Recognition of the UPF0235 protein A3K49_06495 by an antibody Fv

A surface that intermingles charged and nonpolar side chains poses a chemical problem: a binder must cover the hydrocarbon without stranding a charge away from water. The bacterial UPF0235 protein A3K49_06495 presented such a site, made largely of strands and loops and including both ends of its chain. All structures and binding effects described here were computed, and would need confirmation by experiment.

Target sequence: MRLTVRVVPNAKRERLLEEEGRVKIYLNAPPVEGAANEALIAFLAEHYQVKRNAVRIISGEKSRTKAVEIKGI

Starting Fv: VH: QVQLLESGGKLVKPGGSLRLSCAASGFTFSDYVMIWIRQAPGKGLEWISYISTNGSRRIYADSLMGRFTISRDNAKNSLYLQMNSLRTEDTAVYYCARDGSGYDSDSSSYYYLGHWGQGTLVTVSS VL: DIVMTQSPLSLPVTPGEPASISCRSSQSGLPPDVPGFLEWYLQKPGQSPQLLIYLASKRESGVPDRFSGSGSGTDFTLKISRVEAEDAGVYYCMQYLQYTYTFGGGTKVEIK

In silico complex, binder last:
């Protein structure tokens, strides 16, 4: 499964909203590149009930908008 | 070497049913998402259906109107397409394809339909 | 529903000349900095389609560097800098969006 993701850091509650053509994800993590990316992977792995190594950021690692792959689903 | 071989395409009458098969070899079939795509004679490519590695997630093009069912048997390395209530517009070459988003350890090539079968022709005609 | 519109439908080209193929998505709203899941395929006569470009601009392994992809949002382009006889066939764009795969109508490249 492939997702175009918009990350909103420093959120009070972590949640996912589906929008036309993309997914918006609110994360508790600060807007520090590595921290936000790790939190995104953990959130998506839990949300879709997959292992963390099934979630991969394939583009936009330094951007708040990212291309993500979730293997097997 | 990755191989995908479709079979079961033939002439059927409108309103009939047909089951297509895709035999996979040269890779761990259960690690890969699988896809059906069709091409009407002289026309473009049309995505039909998608199935997750364990079969739990199945997605269909809206144009099928619920007439087709994708399935897989991972023990037999086989993908299937059950086609019901066939119409003349279903006349096409049907391809199976491997989605690059499998659990394969090669992480460099995830985002493409890189392996296609040779296709099987379904003709729906009176 | 997503519609992918390709132009031109037919493109006769003299060997050694450049070619350009355009693809437009009916779906707006992808940000310019993330090209989304857009791919280009070549179907040579009597063959199954083969991948050329993924993520709008990345060449698949073994694809010659005369092929390049560009664009973002709704507008995408495939360029062939110097067409060779082996490049003849039908080119398709494909967008993965809203959990579905949508192909363009195809562009037939013919060698004159």
């Amino acid at each position: 499964m492939r997702l175009t993701v918009r990350v909103v850091p420093n959120a009070k509650r972590e949640r996912l909203l589906e929008e036309e053509g993309r997914v918006k994800i609110y994360l508790n993590a600060p807007p520090v590149e590595g921290a936000a990316n790790e939190a995104l992977i953990a959130f998506l792995a839990e949300h879709y009930q997959v292992k963390r190594n099934a979630v991969r950021i394939i583009s936009g690692e330094k951007s708040r908008t990212k291309a993500v792959e979730i293997k097997g689903i | 070497q990755v191989q995908l071989l479709e079979s079961g395409g033939k002439l059927v009458k409108p309103g009939g049913s047909l089951r297509l098969s895709c035999a996979a070899s040269g890779f761990t079939f259960s690690d890969y998402v699988m896809i059906w795509i069709r091409q009407a004679p002289g026309k473009g490519l049309e995505w039909i259906s998608y199935i997750s590695t364990n079969g739990s997630r199945r997605i269909y093009a809206d144009s099928l109107m619920g007439r087709f069912t994708i399935s897989r048997d991972n023990a037999k390395n086989s993908l299937y397409l059950q086609m019901n209530s066939l119409r003349t517009e279903d006349t096409a070459v049907y391809y199976c394809a491997r989605d690059g988003s499998g659990y394969d350890s090669d992480s460099s090539s995830y985002y493409y339909l890189g392996h296609w079968g040779q296709g099987t022709l379904v003709t729906v005609s009176s | 529903d997503i519609v992918m519109t390709q132009s031109p439908l037919s493109l006769p080209v003299t060997p050694g000349e450049p070619a350009s193929i355009s693809c437009r998505s009916s779906q707006s709203g992808l940000p310019p900095d993330v090209p989304g899941f857009l791919e280009w395929y070549l179907q040579k006569p009597g063959q199954s389609p083969q991948l050329l470009i993924y993520l709008a601009s990345k060449r698949e392994s073994g694809v010659p560097d005369r092929f390049s992809g560009s664009g973002s949002g709704t507008d995408f382009t495939l360029k062939i800098s110097r067409v060779e006889a082996e490049d003849a066939g039908v080119y398709y764009c494909m967008q993965y969006l809203q959990y579905t795969y949508t192909f363009g109508g195809g562009t037939k490249v013919e060698i004159k």

Residues are numbered sequentially along each chain, not by an antibody convention. In the starting model, the heavy chain held the target's C-terminal Gly72 and Ile73, while the light chain lay across the strands. Both met at target Arg2, which formed a salt bridge with heavy-chain Asp99. Each variant was compared with the baseline, the best design up to that point.

1. All told, the heavy-chain G100F+S101D variant was predicted to bind far more weakly. Gly100 had only grazed target Arg2 and Glu69, while Ser101 rested against target Glu69 and shared a backbone hydrogen bond with Gly72. The variant could not be placed reliably. Crowding by the new ring or repulsion between carboxylates might have been responsible, but the two were not separated.

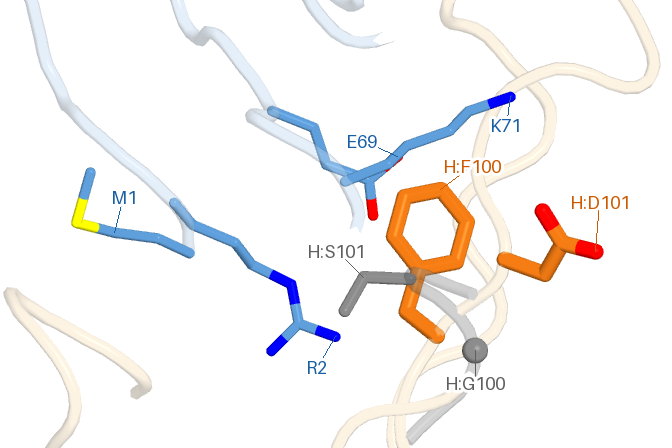
Heavy-chain G100F+S101D overlaid on the baseline pose, with old side chains in gray, new ones in orange, and target Met1, Arg2, Glu69 and Lys71 in blue. Only one of the repeated predictions is pictured each time, with dashes for its possible hydrogen bonds; a bond that most other predictions lack is treated as absent in the text.

2. With light-chain Y96F, predicted affinity decreased relative to the baseline. Either ring lay against target Arg2, but without the hydroxyl, heavy-chain Arg57 left target Met1 and light-chain Tyr99 lost its hydrogen bond to target Glu18. The hydroxyl may therefore have helped align this part of the interface.

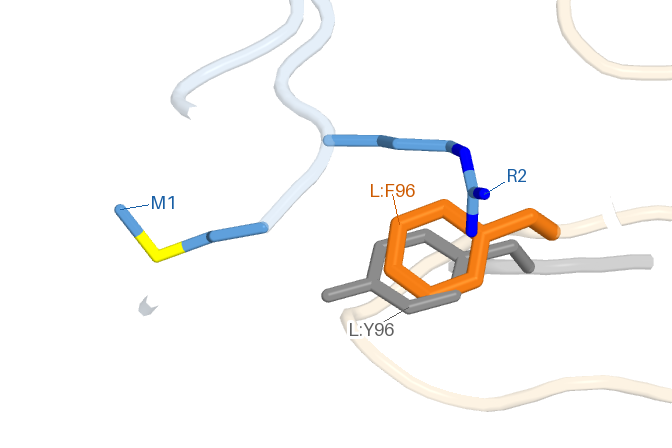
Light-chain Y96F beside target Met1 and Arg2.

3. The modelled interaction between the target and the heavy-chain G100L variant suffered greatly. Glycine's marginal contact with target Arg2 and Glu69 gave way to a complex with no dependable geometry. This single mutation suggested that the CDR-H3 loop needed glycine's small size or backbone freedom.

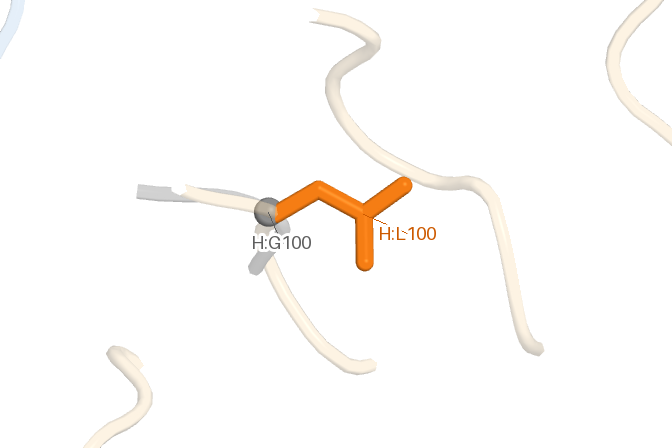
Heavy-chain G100L, with no target residue near enough to be drawn.

4. The effect of light-chain P31G+L97G was to lower computed affinity. Pro31 had rested on target Thr65, and Leu97 on target Gly21; the glycines kept only a trace of the first contact and no steady hold at the second. The heavy-chain Arg57 and light-chain Tyr99 contacts lost in variant 2 disappeared again. Less nonpolar surface and looser loops were both plausible costs.

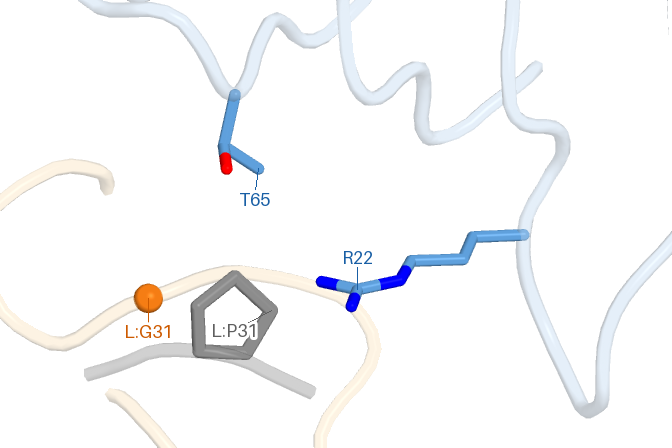
Light-chain P31G near target Arg22 and Thr65.

5. Overall, the variant combining heavy-chain G100D+S108T with light-chain F37R+L97F was predicted to bind much more weakly. Light-chain Phe37 had covered target Arg2, Leu3, Ile58 and Ala67, and Leu97 had met target Gly21, whereas the two heavy-chain residues scarcely reached the target. No trustworthy arrangement emerged. An arginine would be ill suited to a nonpolar patch beside another arginine, although replacing heavy-chain Gly100 might have been damaging enough.

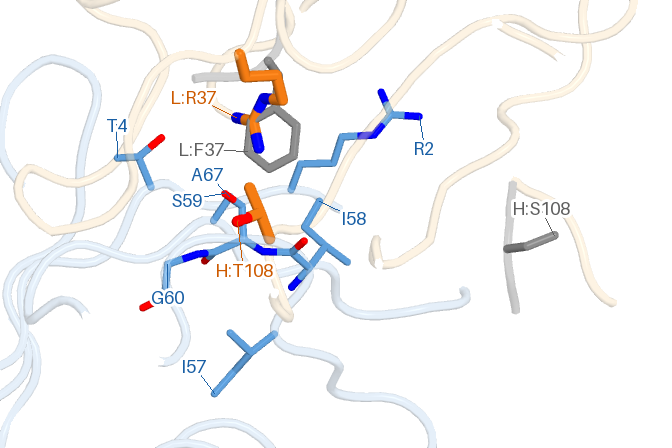
Light-chain F37R and heavy-chain S108T overlaid on the baseline pose, with target residues including Arg2, Ile58 and Ala67.

6. With heavy-chain S107K and light-chain Q98E, computed affinity fell below the baseline. Ser107 had skimmed target Arg56, and Gln98 had lain against target Gly21; the new contacts could not be assigned with confidence. Each mutation may have brought like charges together, the lysine near target Arg56 and the glutamate near target Glu20.

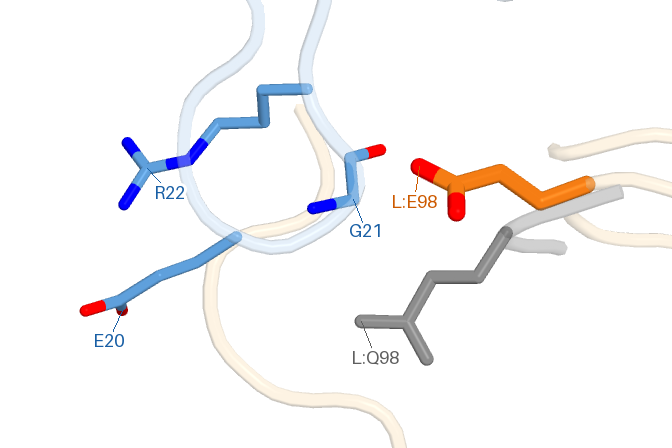
Light-chain Q98E near target Glu20, Gly21 and Arg22.

7. The predicted interaction between the target and the light-chain L30S variant was essentially unaffected. Leucine had packed against target Thr4, whereas serine only brushed Thr4 and Arg22. Neighbouring light-chain Gly29 gained a backbone hydrogen bond to target Thr4, perhaps offsetting the lost packing. The mutation was not kept.

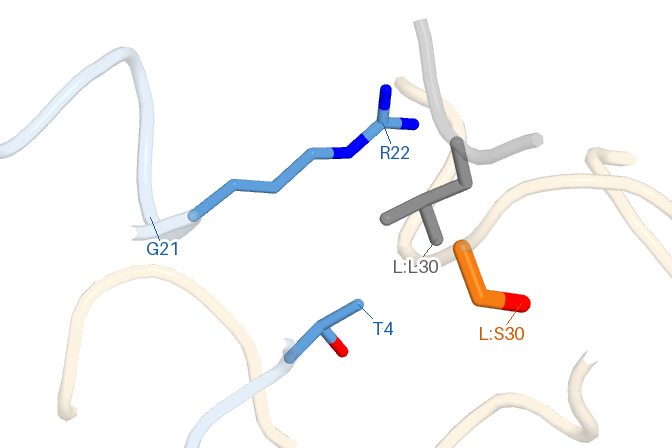
Light-chain L30S with target Thr4, Gly21 and Arg22.

8. Heavy-chain S101V+Y111S left computed affinity about unchanged. Val101 gave up serine's packing on target Glu69 and the backbone hydrogen bond to Gly72, while Ser111 lost tyrosine's already faint contacts. In possible compensation, light-chain Glu39 formed a salt bridge with target Arg2, and light-chain Val34 reached target Gly60. The starting design remained the baseline.

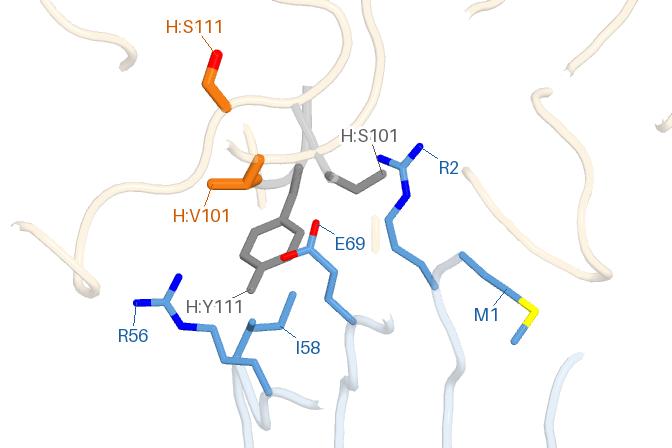
Heavy-chain S101V+Y111S with target residues including Arg2, Arg56 and Glu69.

9. All told, the variant carrying heavy-chain Y103L and light-chain G36D+Q98R+Y99W was predicted to bind more strongly. Where light-chain Gln98 had touched target Gly21, arginine lay along target Met1 and Leu3 and formed a salt bridge with Glu18. Light-chain Trp99 kept only tyrosine's contact with target Met1, and light-chain Asp36, like the glycine before it, made no lasting contact. Heavy-chain Leu103 retained target Lys71 but not Gly72, and nearby hydrogen bonds rearranged. Arginine's aliphatic stem and charged tip appeared well matched to its surroundings, but no single mutation could be credited. All four entered the baseline.

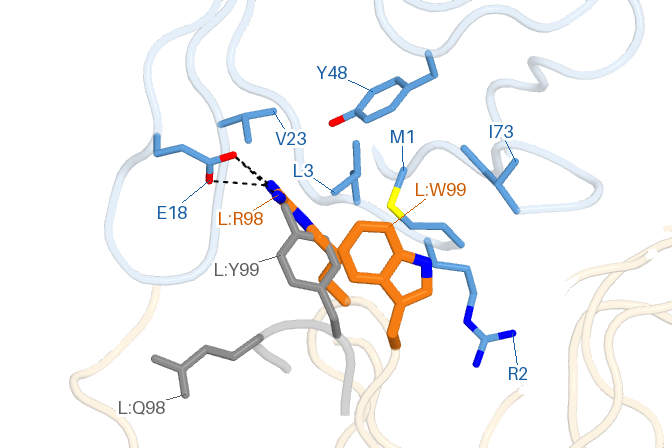
Light-chain Q98R+Y99W, with the earlier binder overlaid on the new pose, near target Met1, Leu3, Glu18 and Tyr48.

10. With light-chain P35V, predicted affinity roughly matched the new baseline. Proline had packed against target Lys66 and Ala67 and made a backbone hydrogen bond to Thr4. Valine leaned on target Ser59 instead, and the backbone of light-chain Ser28 gained a hydrogen bond to target Arg22. The exchange seemed even, and this variant was not adopted.

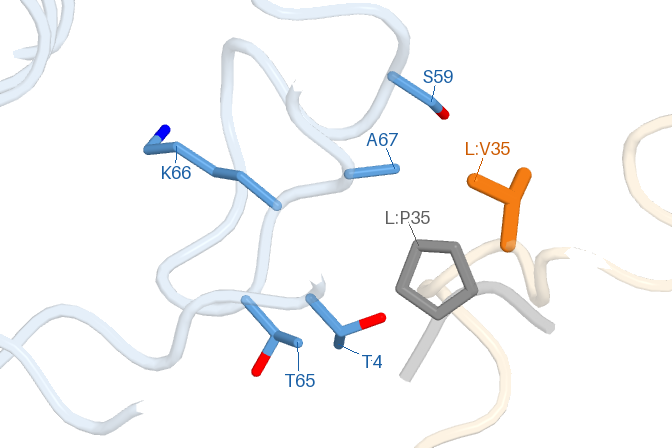
Light-chain P35V among target Thr4, Ser59, Lys66 and Ala67.

11. The modelled interaction benefited from heavy-chain D106S together with light-chain P35V. The pose shifted: Ser106 lost aspartate's backbone hydrogen bond to target Arg56, while Val35 both packed against target Ser59 and bonded to it through the backbone. Unlike proline, valine has an amide hydrogen to donate. Light-chain Gln27 and Ser28 engaged target Arg22 as some heavy-chain contacts lapsed. Since P35V alone had been neutral, D106S appeared necessary, either in itself or in concert with valine. Both were carried forward.

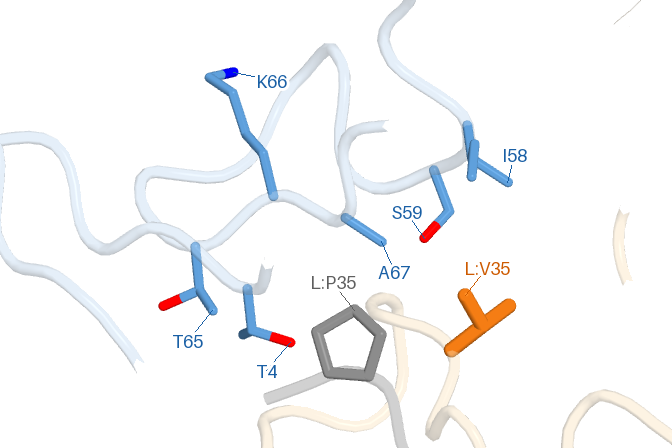
Light-chain P35V with target residues including Thr4, Ile58, Ser59 and Lys66.

12. The effect of heavy-chain Y112F was to raise predicted affinity, and it joined the baseline. Both rings packed against target Arg2, and heavy-chain Arg57 gained a contact with target Ile73. Removing a poorly satisfied hydroxyl might have reduced the cost of shedding water, though the local contacts did not explain the gain.

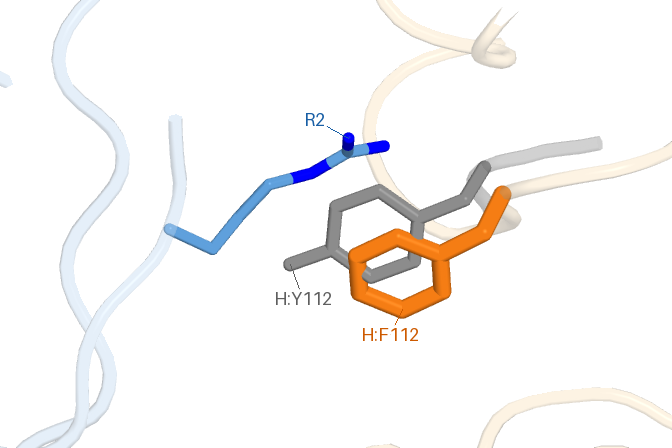
Heavy-chain Y112F beside target Arg2.

13. Overall, the heavy-chain S101I variant was computed to bind far more weakly. Serine by now only grazed target Arg2 and Glu69, whereas isoleucine pressed against target Arg2 and Lys71. Its hydrocarbon may have crowded these charged groups or screened them from water. Valine had been tolerated in variant 8, but it was smaller, accompanied by Y111S, and set in an earlier baseline.

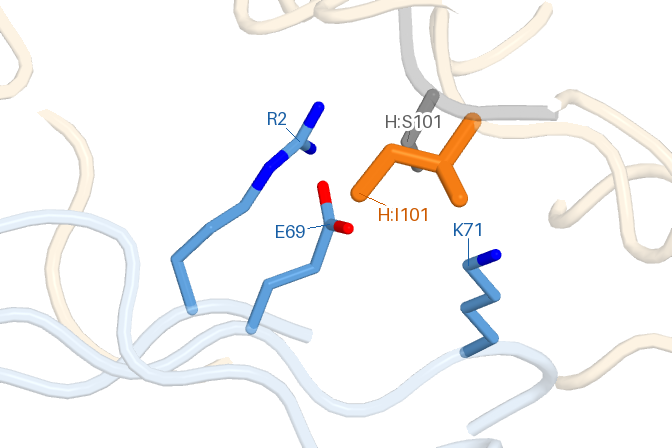
Heavy-chain S101I with target Arg2, Glu69 and Lys71.

14. With heavy-chain F112E and light-chain W99L, predicted affinity dropped far below the baseline. Glu112 stayed against target Arg2 and added a salt bridge to it. Leu99 kept target Met1 but lost Tyr48, while light-chain Arg98 lost its hold on both and light-chain Gln27 released the backbone of target Glu20. The new ion pair apparently could not repay the combined cost of desolvating a carboxylate and removing aromatic surface.

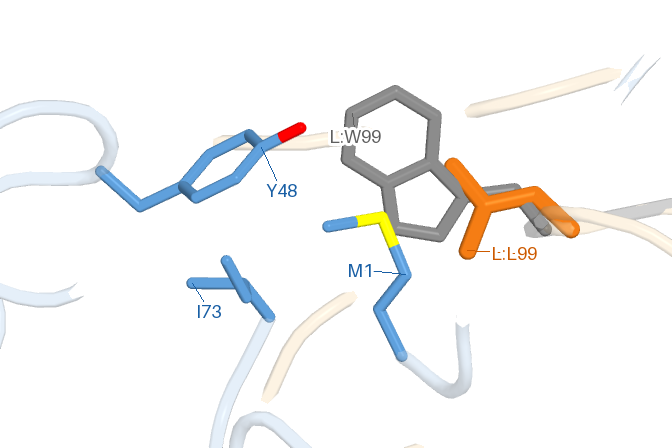
Light-chain W99L near target Met1, Tyr48 and Ile73.

15. The computed interaction between the target and the light-chain F37A+L97R variant suffered severely, and no binding mode could be assigned reliably. Alanine was probably too small to replace the ring that had spanned target Arg2, Leu3, Ile58 and Ala67, while arginine put a charge where leucine had met target Gly21. As in variant 5, both positions changed together, so neither could be singled out.

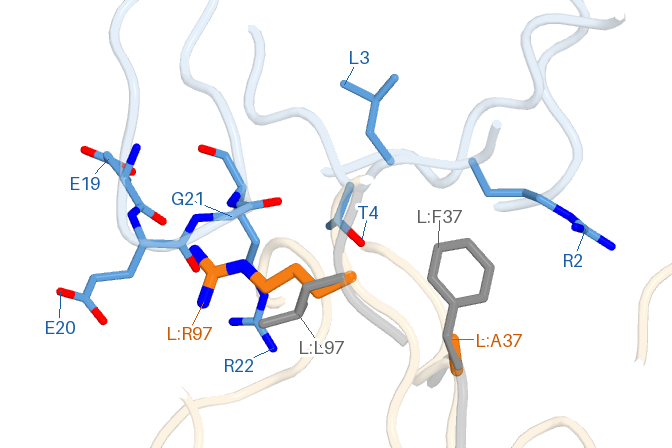
Light-chain F37A+L97R overlaid on the baseline pose, near target Arg2, Leu3, Gly21 and Arg22.

16. Heavy-chain L103Y+F112L with light-chain V35P+R98Q lowered predicted affinity sharply. In the heavy chain, Tyr103 added a hydrogen bond to the backbone of target Lys71, and Leu112 still touched target Arg2, though without a ring. In the light chain, Pro35 forfeited the hydrogen bond to target Ser59, Gln98 lost target Met1, Glu18 and Tyr48, and nearby CDR-L1 contacts with target Thr65 and Lys66 loosened. Any of these losses could have contributed, and the baseline stood.

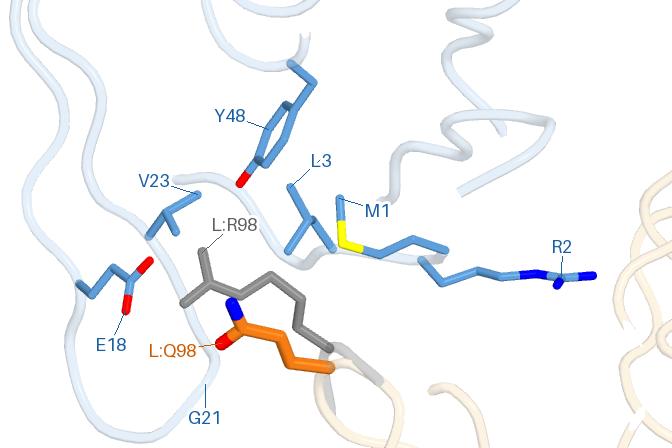
Light-chain R98Q with target residues including Met1, Leu3, Glu18 and Tyr48.

The best design was variant 12, predicted to bind far more strongly than the start. It carried heavy-chain Y103L+D106S+Y112F and light-chain P35V+G36D+Q98R+Y99W.

Final Fv: VH: QVQLLESGGKLVKPGGSLRLSCAASGFTFSDYVMIWIRQAPGKGLEWISYISTNGSRRIYADSLMGRFTISRDNAKNSLYLQMNSLRTEDTAVYYCARDGSGLDSSSSSYYFLGHWGQGTLVTVSS VL: DIVMTQSPLSLPVTPGEPASISCRSSQSGLPPDVVDFLEWYLQKPGQSPQLLIYLASKRESGVPDRFSGSGSGTDFTLKISRVEAEDAGVYYCMQYLRWTYTFGGGTKVEIK

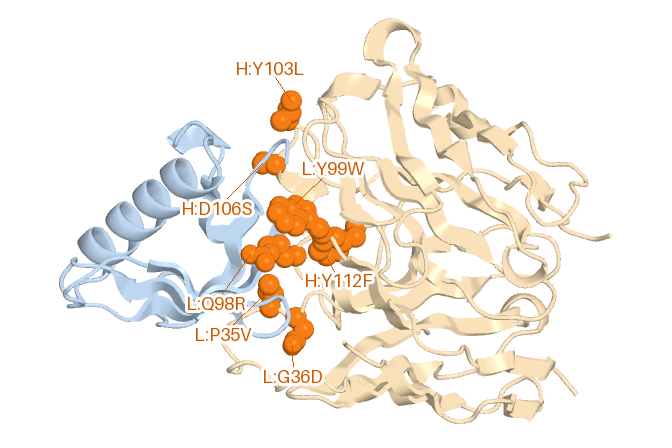
The final complex, with the target in pale blue, the binder in pale orange and side chains that differ from the start as orange spheres.

The predictions favored surrounding target Arg2 with a carboxylate, heavy-chain Asp99, and with aromatic rings: heavy-chain Phe112 and light-chain Phe37 and Tyr96. The hydroxyl was better absent at heavy-chain 112 but present at light-chain 96, where it ultimately bonded to the target Arg2 backbone. The patch of target Met1, Leu3, Glu18 and Tyr48 appeared to suit a long cation at light-chain 98 beside a large aromatic at 99. At the edges, heavy-chain Tyr50, Thr53 and Arg57 held the target's C-terminus, while light-chain Val35, favored in company with heavy-chain Ser106, offered its backbone to target Ser59.

The predictions argued against replacing heavy-chain Gly100 or placing isoleucine at heavy-chain 101. On the less direct evidence of combined mutations, they also disfavored removing the rings around target Arg2, an acid at light-chain 98, and glycines at light-chain 31 and 97.